Researcher: The site on dynein light chain Tctex-type 1 is a helical surface where acidic, basic and polar side chains lie among small hydrophobic patches. How can an antibody Fv cover those patches without burying charges unpaired?

The target sequence is: MEEFNSGDEVGFSPDDASNAVKECIEGVIGGVDYSQNKVNQWTASIVEHSLTQLVKQGKAFKYIVNCAIMQKSGAGLHTANSCYWDTTTDGSCTVRWENRTMYCVVSVFAVAL

The starting Fv is: VH: QVQLQESGPGLVKPSETLSLTCTVSGFSLTDYYLHWVRQAPGKGLEWLGVIRYGIFDDYNTPFTSRLTISVDTSKNQFSLKLSSVTAADTAVYYCARSSSLEETHWGQGTLVTVSS VL: EIVLTQSPDFQSVTPKEKVTITCRASQSVIDFLHWYQQKPDQSPKLLIKHASTLVSGIPSRFSGSGSGTDFTLTINSLEAEDAATYYCQQDLPLQWTFGQGTKLEIK

Backbone model:
């Protein structure tokens, strides 16, 4: 059975959203080491640019984007999400990214208008 | 109607502090990124810094020791202070607001001349 | 810091001709590249956002293209009122940078 949201109609695609978010993370922090003085600006940049790219993919949604950056210090980072909504129209994705000095986790929630 | 308007003294003496204020209307300062940009006579645009109230500020590297951007939400204003000015700081100064999904809006600009 | 380099610095152009201005970024800015027009004694005016999206109210003779590091602003049939300086600007990090500008004059 195939669900048809054709490439010409805007529906939420977790794969497309994840790819756009990953590109934004790489663009903002891919080339830098963790810096306490910059991390607030980095989280804001990642959220704002992720929102811009998500809206380009589909304007039929309200979006919530959360970004967390954690310095690597030997502690693990774990996150979880749960939503009570309409699973036929709403969607989410989580991108987990890391480099040598930090973790970055971005969660996207798309709620149909 | 979104409006931004720069104000402040047009003449500042060398070594003193340049202080400018951007008065806004038609939007809430706390919802937007607030920028200062300048342009020396006959030169290009130079970004000075940004503030998001309650979240962060950031400054262009040459200005990190001399520049402060602040917000006064009760007056619908955000401000620039640039210390230890020289003739090289003579420019038209613009305020601007931005967000991820809305068009950037600019003030009209105000000329500041640094001269004895 | 992301450096934006425009080409050309200056161009003298006959009305009705096509004008192309390029902007090269020192690293990828994805499509977070915007184009401004500035006339003497005026604030910059946004023409194109996100590489290719025409801002409401801007004439359709303006268009933008590119992604990553190489971007182009095109004016398809130059009009006299288009004489101005044009800047590319990136905001991939929330630290803006501008290109050095391209001045267009009418022959």
């Amino acid at each position: 059975m195939e669900e048809f949201n054709s490439g010409d109609e805007v529906g939420f695609s977790p794969d497309d959203a994840s790819n756009a978010v990953k590109e934004c993370i790489e663009g903002v922090i891919g080339g830098v080491d963790y810096s306490q003085n910059k991390v607030n600006q980095w989280t804001a940049s990642i959220v704002e640019h992720s929102l811009t790219q998500l809206v380009k993919q589909g304007k039929a949604f309200k979006y919530i984007v959360n970004c967390a950056i954690m310095q690597k210090s030997g502690a693990g980072l774990h996150t979880a999400n749960s939503c009570y909504w309409d699973t036929t129209t709403d969607g989410s994705c989580t991108v987990r990214w890391e480099n040598r000095t930090m973790y970055c986790v971005v969660s996207v929630f798309a709620v149909a208008l | 109607q979104v409006q931004l308007q720069e104000s402040g003294p047009g003449l500042v003496k060398p070594s003193e502090t340049l202080s400018l204020t951007c008065t806004v209307s038609g939007f809430s300062l706390t919802d937007y990124y607030l920028h200062w940009v300048r342009q020396a006579p006959g030169k290009g645009l130079e970004w000075l810094g940004v503030i998001r109230y309650g979240i962060f500020d950031d400054y262009n590297t040459p200005f990190t020791s001399r520049l402060t951007i602040s917000v006064d939400t009760s007056k619908n204003q955000f401000s620039l202070k640039l210390s230890s000015v020289t003739a090289a700081d003579t420019a038209v100064y613009y305020c601007a607001r931005s967000s991820s999904l809305e068009e950037t809006h600019w003030g009209q600009g105000t000329l500041v001349t640094v001269s004895s | 810091e992301i450096v934006l380099t425009q080409s050309p610095d200056f161009q003298s152009v006959t009305p009705k001709e096509k004008v192309t201005i390029t902007c090269r970024a020192s690293q990828s800015v994805i499509d977070f590249l915007h184009w401004y027009q500035q006339k003497p004694d005026q604030s910059p005016k946004l023409l194109i956002k996100h590489a290719s999206t025409l801002v409401s109210g801007i004439p359709s003779r303006f268009s933008g293209s590119g992604s990553g590091t190489d971007f182009t602003l095109t004016i398809n049939s130059l009009e006299a009122e288009d004489a101005a300086t044009y800047y590319c600007q990136q905001d991939l990090p929330l630290q803006w940078t501008f290109g050095q500008g391209t001045k267009l004059e009418i022959k």

Modeller: All structures and outcomes here are computed predictions, plausible but not measured. Numbering is sequential along each chain, not by an antibody scheme. Binder residues are marked heavy or light; all others belong to the target.

Researcher: Heavy Ser100 hydrogen-bonds to Glu48 and Thr52, and light Phe32 lies against Cys24, His49, Thr52 and Gln53. Would asparagine in place of heavy Ser100, with threonine in place of light Phe32, likely compromise the binder's hold?

Modeller: Yes, it likely would. The asparagine bonds to Glu48's backbone, His49 and Thr52, but the threonine reaches only His49, and heavy Leu101 loses Val55. The new hydrogen bonds probably cannot repay the lost aromatic packing.

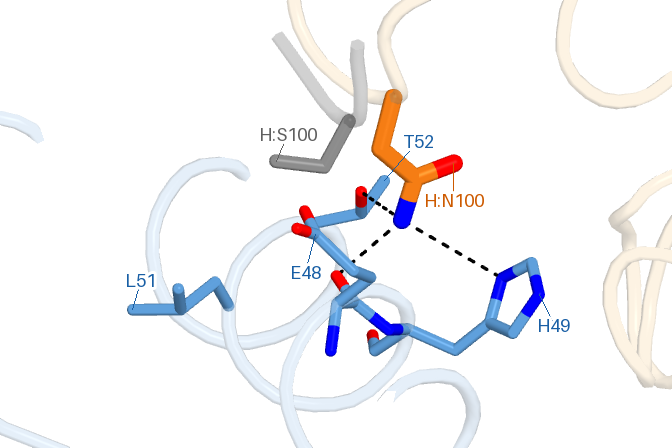
Asparagine in place of heavy Ser100, near Glu48, His49 and Thr52, with the old side chain gray, the new one orange and target residues blue. Each close-up shows one of several predicted models, with close polar atoms joined by dashes; the text goes by what most predictions agree on, which may be fewer bonds.

Researcher: Take lysine in place of light Ile30, leucine in place of light Asp31 and threonine in place of light Pro93. The isoleucine meets Glu23, the aspartate bonds to Gln53 and Lys56, and the proline grazes Gln41 and Ser45. How does this mutant stack up against the running best?

Modeller: Far behind in predicted binding. No reliable pose emerges, so contacts cannot explain it, though leucine cannot keep the salt bridge to Lys56.

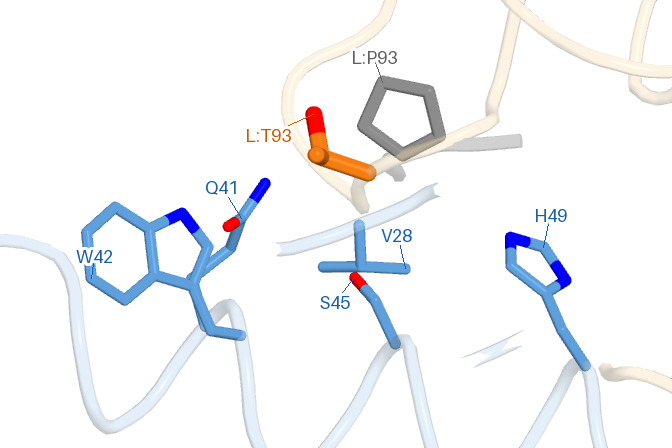
Threonine in place of light Pro93, near the target's Val28, Gln41 and Ser45.

Researcher: Heavy Phe56 covers Asn40, Gln41 and Ala44, heavy Leu101 meets Val55, and light Phe32 covers the patch around His49. Is binding worse or better with histidine in place of heavy Phe56, tyrosine in place of heavy Leu101 and leucine in place of light Phe32?

Modeller: Much worse, by prediction, and the binder cannot be placed with confidence. Reshaping these hydrophobic contacts together may spoil the fit, but no single edit can be blamed.

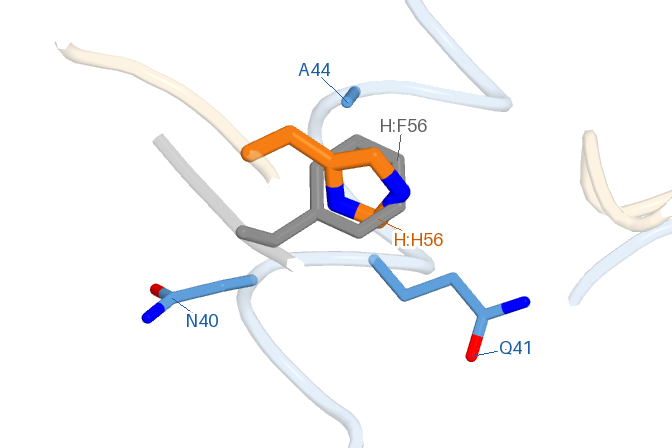
Histidine in place of heavy Phe56, near the target's Asn40, Gln41 and Ala44.

Researcher: Light Phe32 and light Leu92 both touch His49, and the leucine also meets Gly27. Does proline in place of light Phe32, with lysine in place of light Leu92, weaken binding?

Modeller: Yes, the predicted loss is large. There is no dependable pose to inspect, but removing the aromatic ring and putting a charge into a packed spot could both hurt.

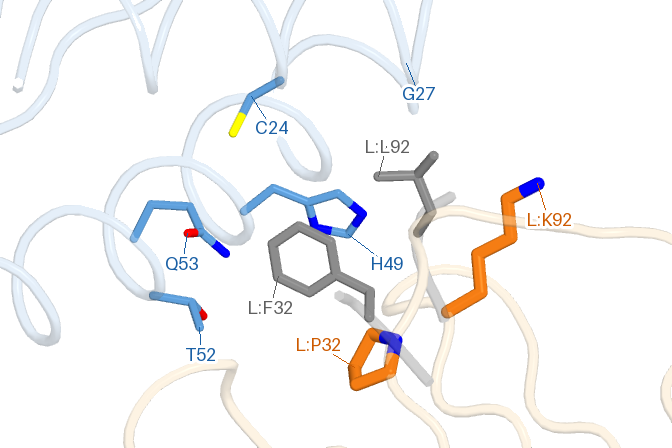
Proline in place of light Phe32 and lysine in place of light Leu92, near the target's Gly27, His49 and Thr52.

Researcher: Would arginine in place of heavy Ser99, with glutamate in place of light Thr53, compromise the hold? Neither old residue has a steady target contact.

Modeller: Unlikely; the hold is predicted to tighten, and this mutant becomes the running best. The arginine just reaches Glu48 and the glutamate just reaches Lys56. Opposite charges attract without tight contact, which may explain the gain, although the edits cannot be separated.

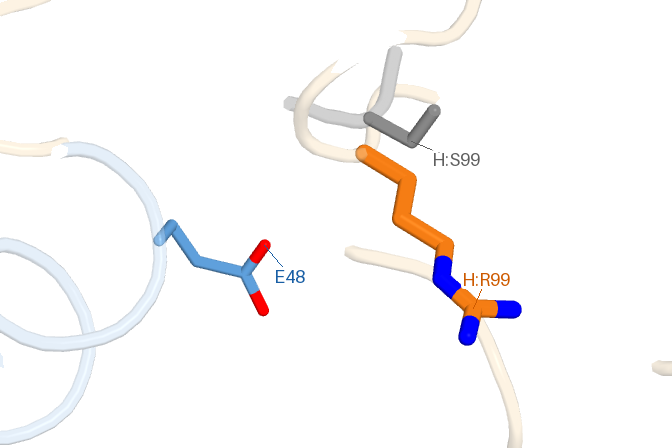
Arginine in place of heavy Ser99, near the target's Glu48.

Researcher: Consider glutamate in place of heavy Arg99, beside Glu48; isoleucine in place of light Leu92, now against Gly27, Val28 and His49; and valine in place of light Pro93, by Gln41 and Ser45. How does this compare with the running best?

Modeller: It is predicted to fall far behind. The glutamate sits close to Glu48 and probably repels it. The isoleucine also loses packing against Val28 and His49, as does light Leu94 against Ala44 and Ser45.

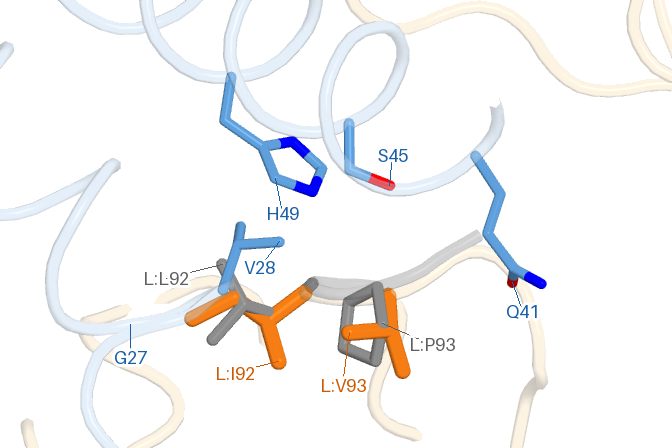
Isoleucine in place of light Leu92 and valine in place of light Pro93, near the target's Gly27, Val28 and His49.

Researcher: Heavy Arg52 now only brushes Glu48, light Ile30 rests on Glu23, and light Asp31 bonds to Gln53 and Lys56. Is binding worse or better with asparagine in place of both heavy Arg52 and light Ile30, and serine in place of light Asp31?

Modeller: Worse, as modelled. Heavy Asn52 has no lasting contact, and the light-chain replacements merely skim their partners. Losing the aspartate's salt bridge and hydrogen bond plausibly contributes.

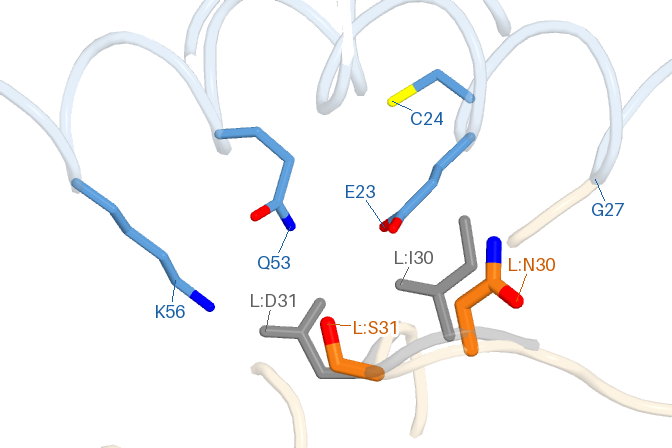
Serine in place of light Asp31 and asparagine in place of light Ile30, near the target's Glu23, Gln53 and Lys56.

Researcher: Heavy Ile55 grazes Asn40, while light Leu92 meets Gly27, Val28 and His49. Does glutamine in place of heavy Ile55, with tyrosine in place of light Leu92, weaken binding?

Modeller: Yes, it is predicted to. Yet the glutamine still grazes Asn40, and the tyrosine keeps the packing, bonding to Glu23's backbone while losing the backbone bond to His49. That loss may matter, but the contacts give no clear explanation.

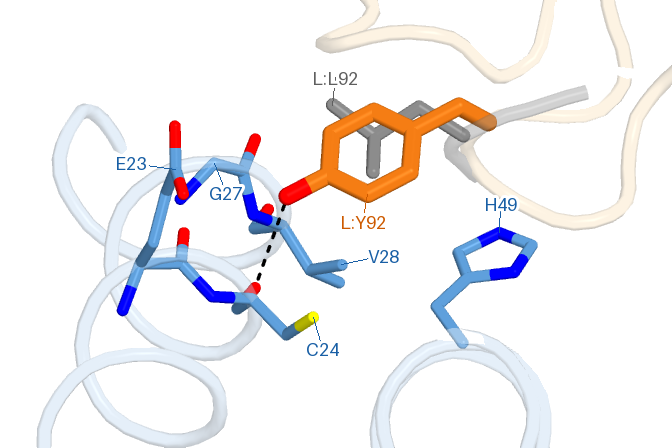
Tyrosine in place of light Leu92, near the target's Glu23, Gly27, Val28 and His49.

Researcher: Heavy Ser100 bonds to Glu48, and light Asp91's backbone bonds to His49. Would histidine in place of heavy Ser100, with asparagine in place of light Asp91, compromise the hold?

Modeller: Yes, a looser hold is expected. Both positions keep their contacts, so these don't explain it. Histidine may simply be too bulky here.

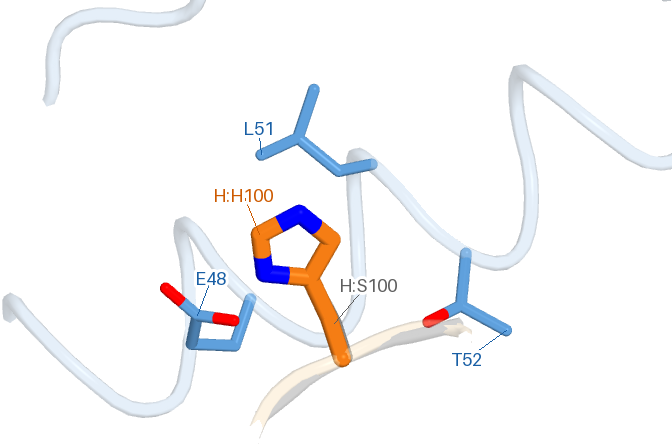
Histidine in place of heavy Ser100, near the target's Glu48, Leu51 and Thr52.

Researcher: Take phenylalanine in place of heavy Tyr33, serine in place of light Asp91 and lysine in place of light Pro93. The tyrosine touches Ala44 and bonds to Glu48, the aspartate's backbone holds His49, and the proline skims Gln41 and Ser45. How does this mutant stack up?

Modeller: Ahead in predicted binding, so it becomes the running best. Phenylalanine keeps the ring's packing without the hydrogen bond, serine keeps the backbone bond, and lysine bonds to Val28's backbone. Heavy-chain bonds to Asn40, Gln41 and Thr52 also appear. These additions may outweigh the losses, though no edit earns sole credit.

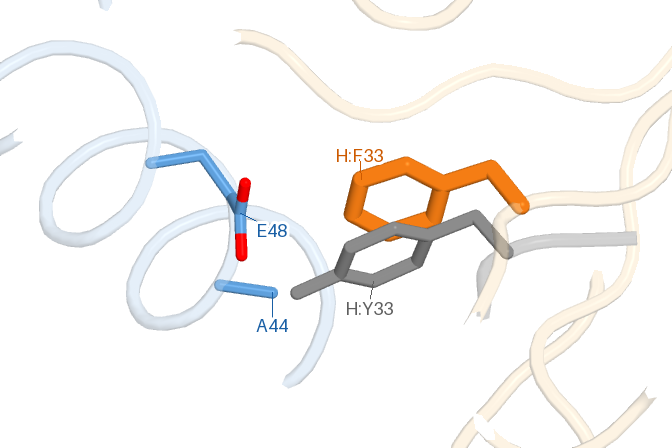
Phenylalanine in place of heavy Tyr33, near the target's Ala44 and Glu48.

Researcher: Heavy Phe56 covers Asn40 and Gln41, heavy Ser100 bonds to Glu48 and Thr52, and light Glu53 brushes Lys56. Is binding worse or better with tyrosine in place of heavy Phe56, valine in place of heavy Ser100 and threonine in place of light Glu53?

Modeller: Far worse, by prediction. Tyrosine keeps the ring's contacts, but valine touches Glu48 without either hydrogen bond, and threonine loses Lys56. Branched valine may displace its loop, compounding the lost charge attraction.

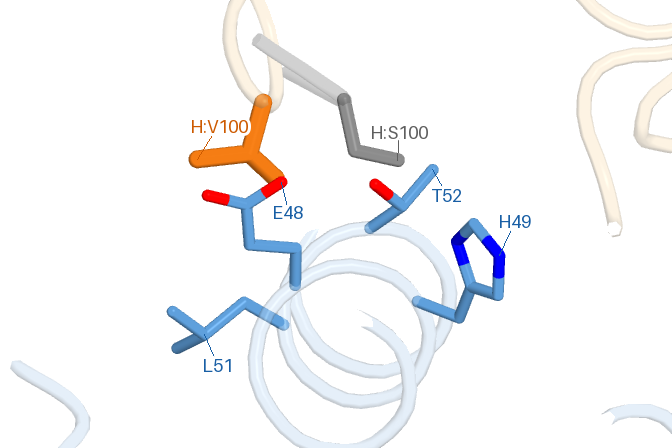
Valine in place of heavy Ser100, near the target's Glu48, His49 and Thr52.

Researcher: Heavy Ile55's backbone bonds to Asn40, and heavy Asp58 forms a salt bridge with Lys38 and bonds to Gln41. Does threonine in place of heavy Ile55, with tyrosine in place of heavy Asp58, weaken binding?

Modeller: No, predicted binding looks about the same, and the running best stays. Threonine only brushes Asn40, while tyrosine lies against Lys38 and Gln41, perhaps making up in packing for the lost bonds.

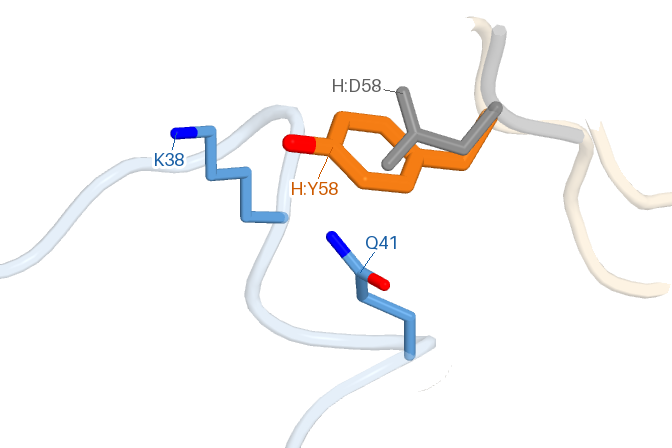
Tyrosine in place of heavy Asp58, near the target's Lys38 and Gln41.

Researcher: Heavy Ser100 holds Glu48 through its backbone and Thr52 through its hydroxyl, and light Leu94 rests on Gln41. Would alanine in place of heavy Ser100, with isoleucine in place of light Leu94, compromise the hold?

Modeller: Unlikely; the modelled hold tightens, making this the running best. Alanine keeps the Glu48 contacts but loses the Thr52 bond, and isoleucine still meets Gln41. The contacts don't explain the gain, but the hydroxyl seems dispensable.

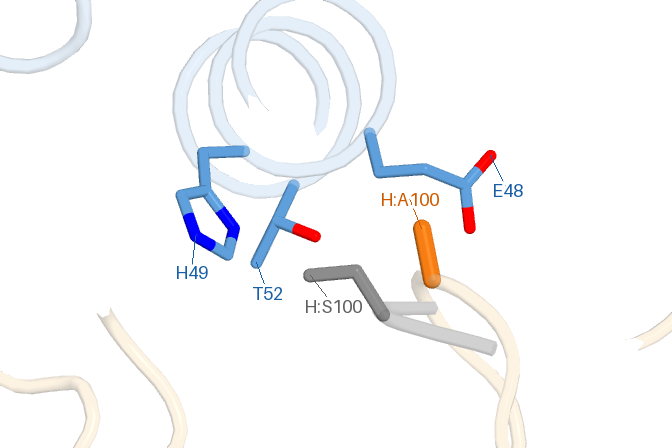
Alanine in place of heavy Ser100, near the target's Glu48, His49 and Thr52.

Researcher: Heavy Asp58 engages Lys38 and Gln41, and light His50 lies against Thr52 and Lys56. How does asparagine in place of heavy Asp58, with threonine in place of light His50, compare with the running best?

Modeller: Roughly level in predicted binding, so neither edit is kept. Asparagine retains the Gln41 bond without the salt bridge, and threonine scarcely reaches Thr52 and Lys56. The lost contacts may contribute little.

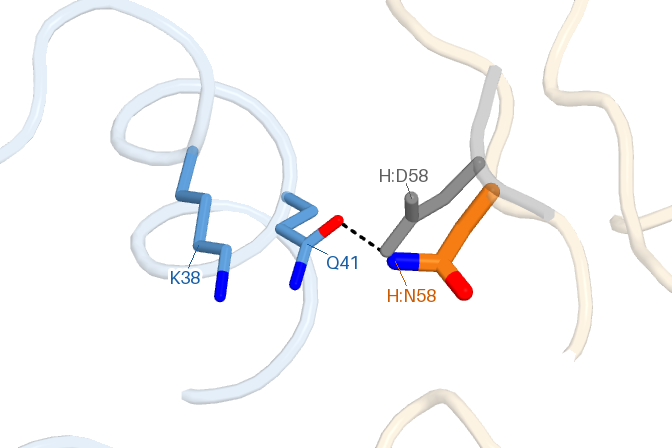
Asparagine in place of heavy Asp58, near the target's Lys38 and Gln41.

Researcher: Is binding worse or better with serine in place of heavy Asp58, the partner of Lys38 and Gln41, and glutamate in place of heavy Leu101, which now covers Leu51, Thr52 and Val55?

Modeller: Worse, as computed. Serine keeps only the Gln41 bond, and glutamate loses Leu51. Since losing the Lys38 bridge is tolerated in other mutants, a charge on this hydrophobic patch is the likelier cause.

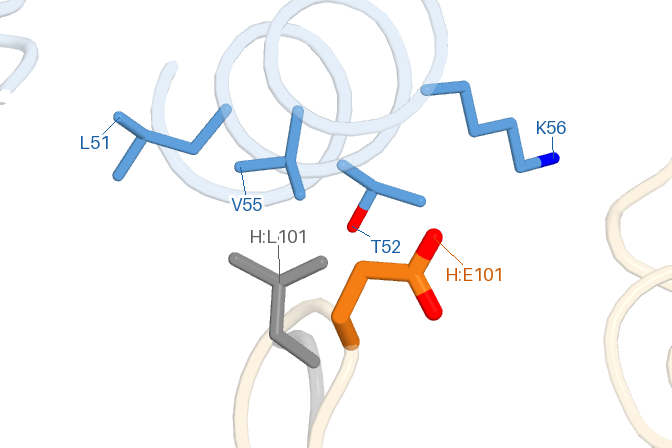
Glutamate in place of heavy Leu101, near the target's Leu51, Thr52 and Val55.

Researcher: Heavy Phe56 covers Asn40 and Gln41, and heavy Leu101 covers that same hydrophobic patch. Does leucine in place of heavy Phe56, with phenylalanine in place of heavy Leu101, weaken binding?

Modeller: Yes, that is the prediction. The leucine loses Asn40, and the phenylalanine trades the packing for a backbone bond to Thr52. Shape appears to matter beyond hydrophobicity.

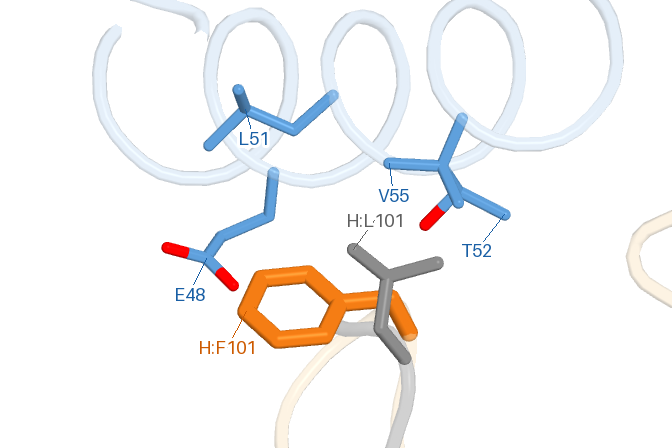
Phenylalanine in place of heavy Leu101, near the target's Leu51, Thr52 and Val55.

Researcher: Which design comes out best overall?

Modeller: The one carrying heavy Phe33, heavy Arg99 and heavy Ala100, with light Glu53, light Ser91, light Lys93 and light Ile94. Its predicted binding is far better than the starting design's, and its interface is modelled with confidence.

Its sequence is: VH: QVQLQESGPGLVKPSETLSLTCTVSGFSLTDYFLHWVRQAPGKGLEWLGVIRYGIFDDYNTPFTSRLTISVDTSKNQFSLKLSSVTAADTAVYYCARSRALEETHWGQGTLVTVSS VL: EIVLTQSPDFQSVTPKEKVTITCRASQSVIDFLHWYQQKPDQSPKLLIKHASELVSGIPSRFSGSGSGTDFTLTINSLEAEDAATYYCQQSLKIQWTFGQGTKLEIK

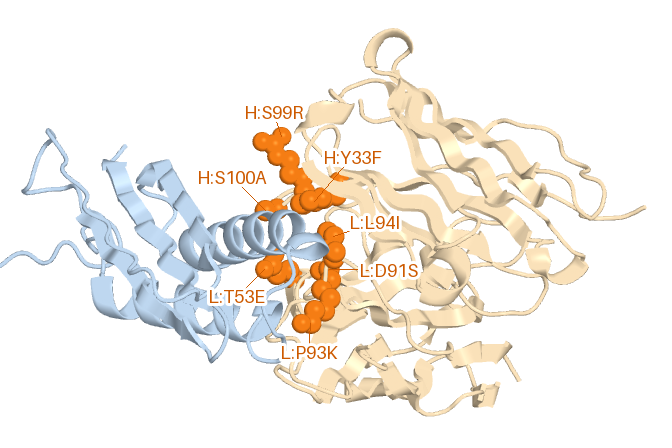
The whole final complex, with the target pale blue, the binder pale orange and side chains that differ from the start as orange spheres.

Researcher: What does this target want from a binder?

Modeller: The edits come in groups, so each preference is an inference. The predictions favor well-fitted hydrophobic side chains: aromatic rings at light 32 over His49 and Thr52, heavy 33 over Ala44 and Glu48, and heavy 56 over Asn40 and Gln41; and leucines at heavy 101 against Leu51 and Val55 and at light 92 against Gly27.

They also favor complementary charges, with arginine at heavy 99 near Glu48 and acids at light 31 and light 53, both salt-bridged to Lys56 in the final model. Heavy 100 does best small, lysine at light 93 reaches the backbone of Gly27 and Val28, and the backbones of light 91 and light 92 hold His49. Heavy 58 looks more tolerant.

They disfavor acids at heavy 99 or heavy 101, larger or branched residues at heavy 100, aromatic rings in place of those leucines, and giving up light Phe32 or light Asp31.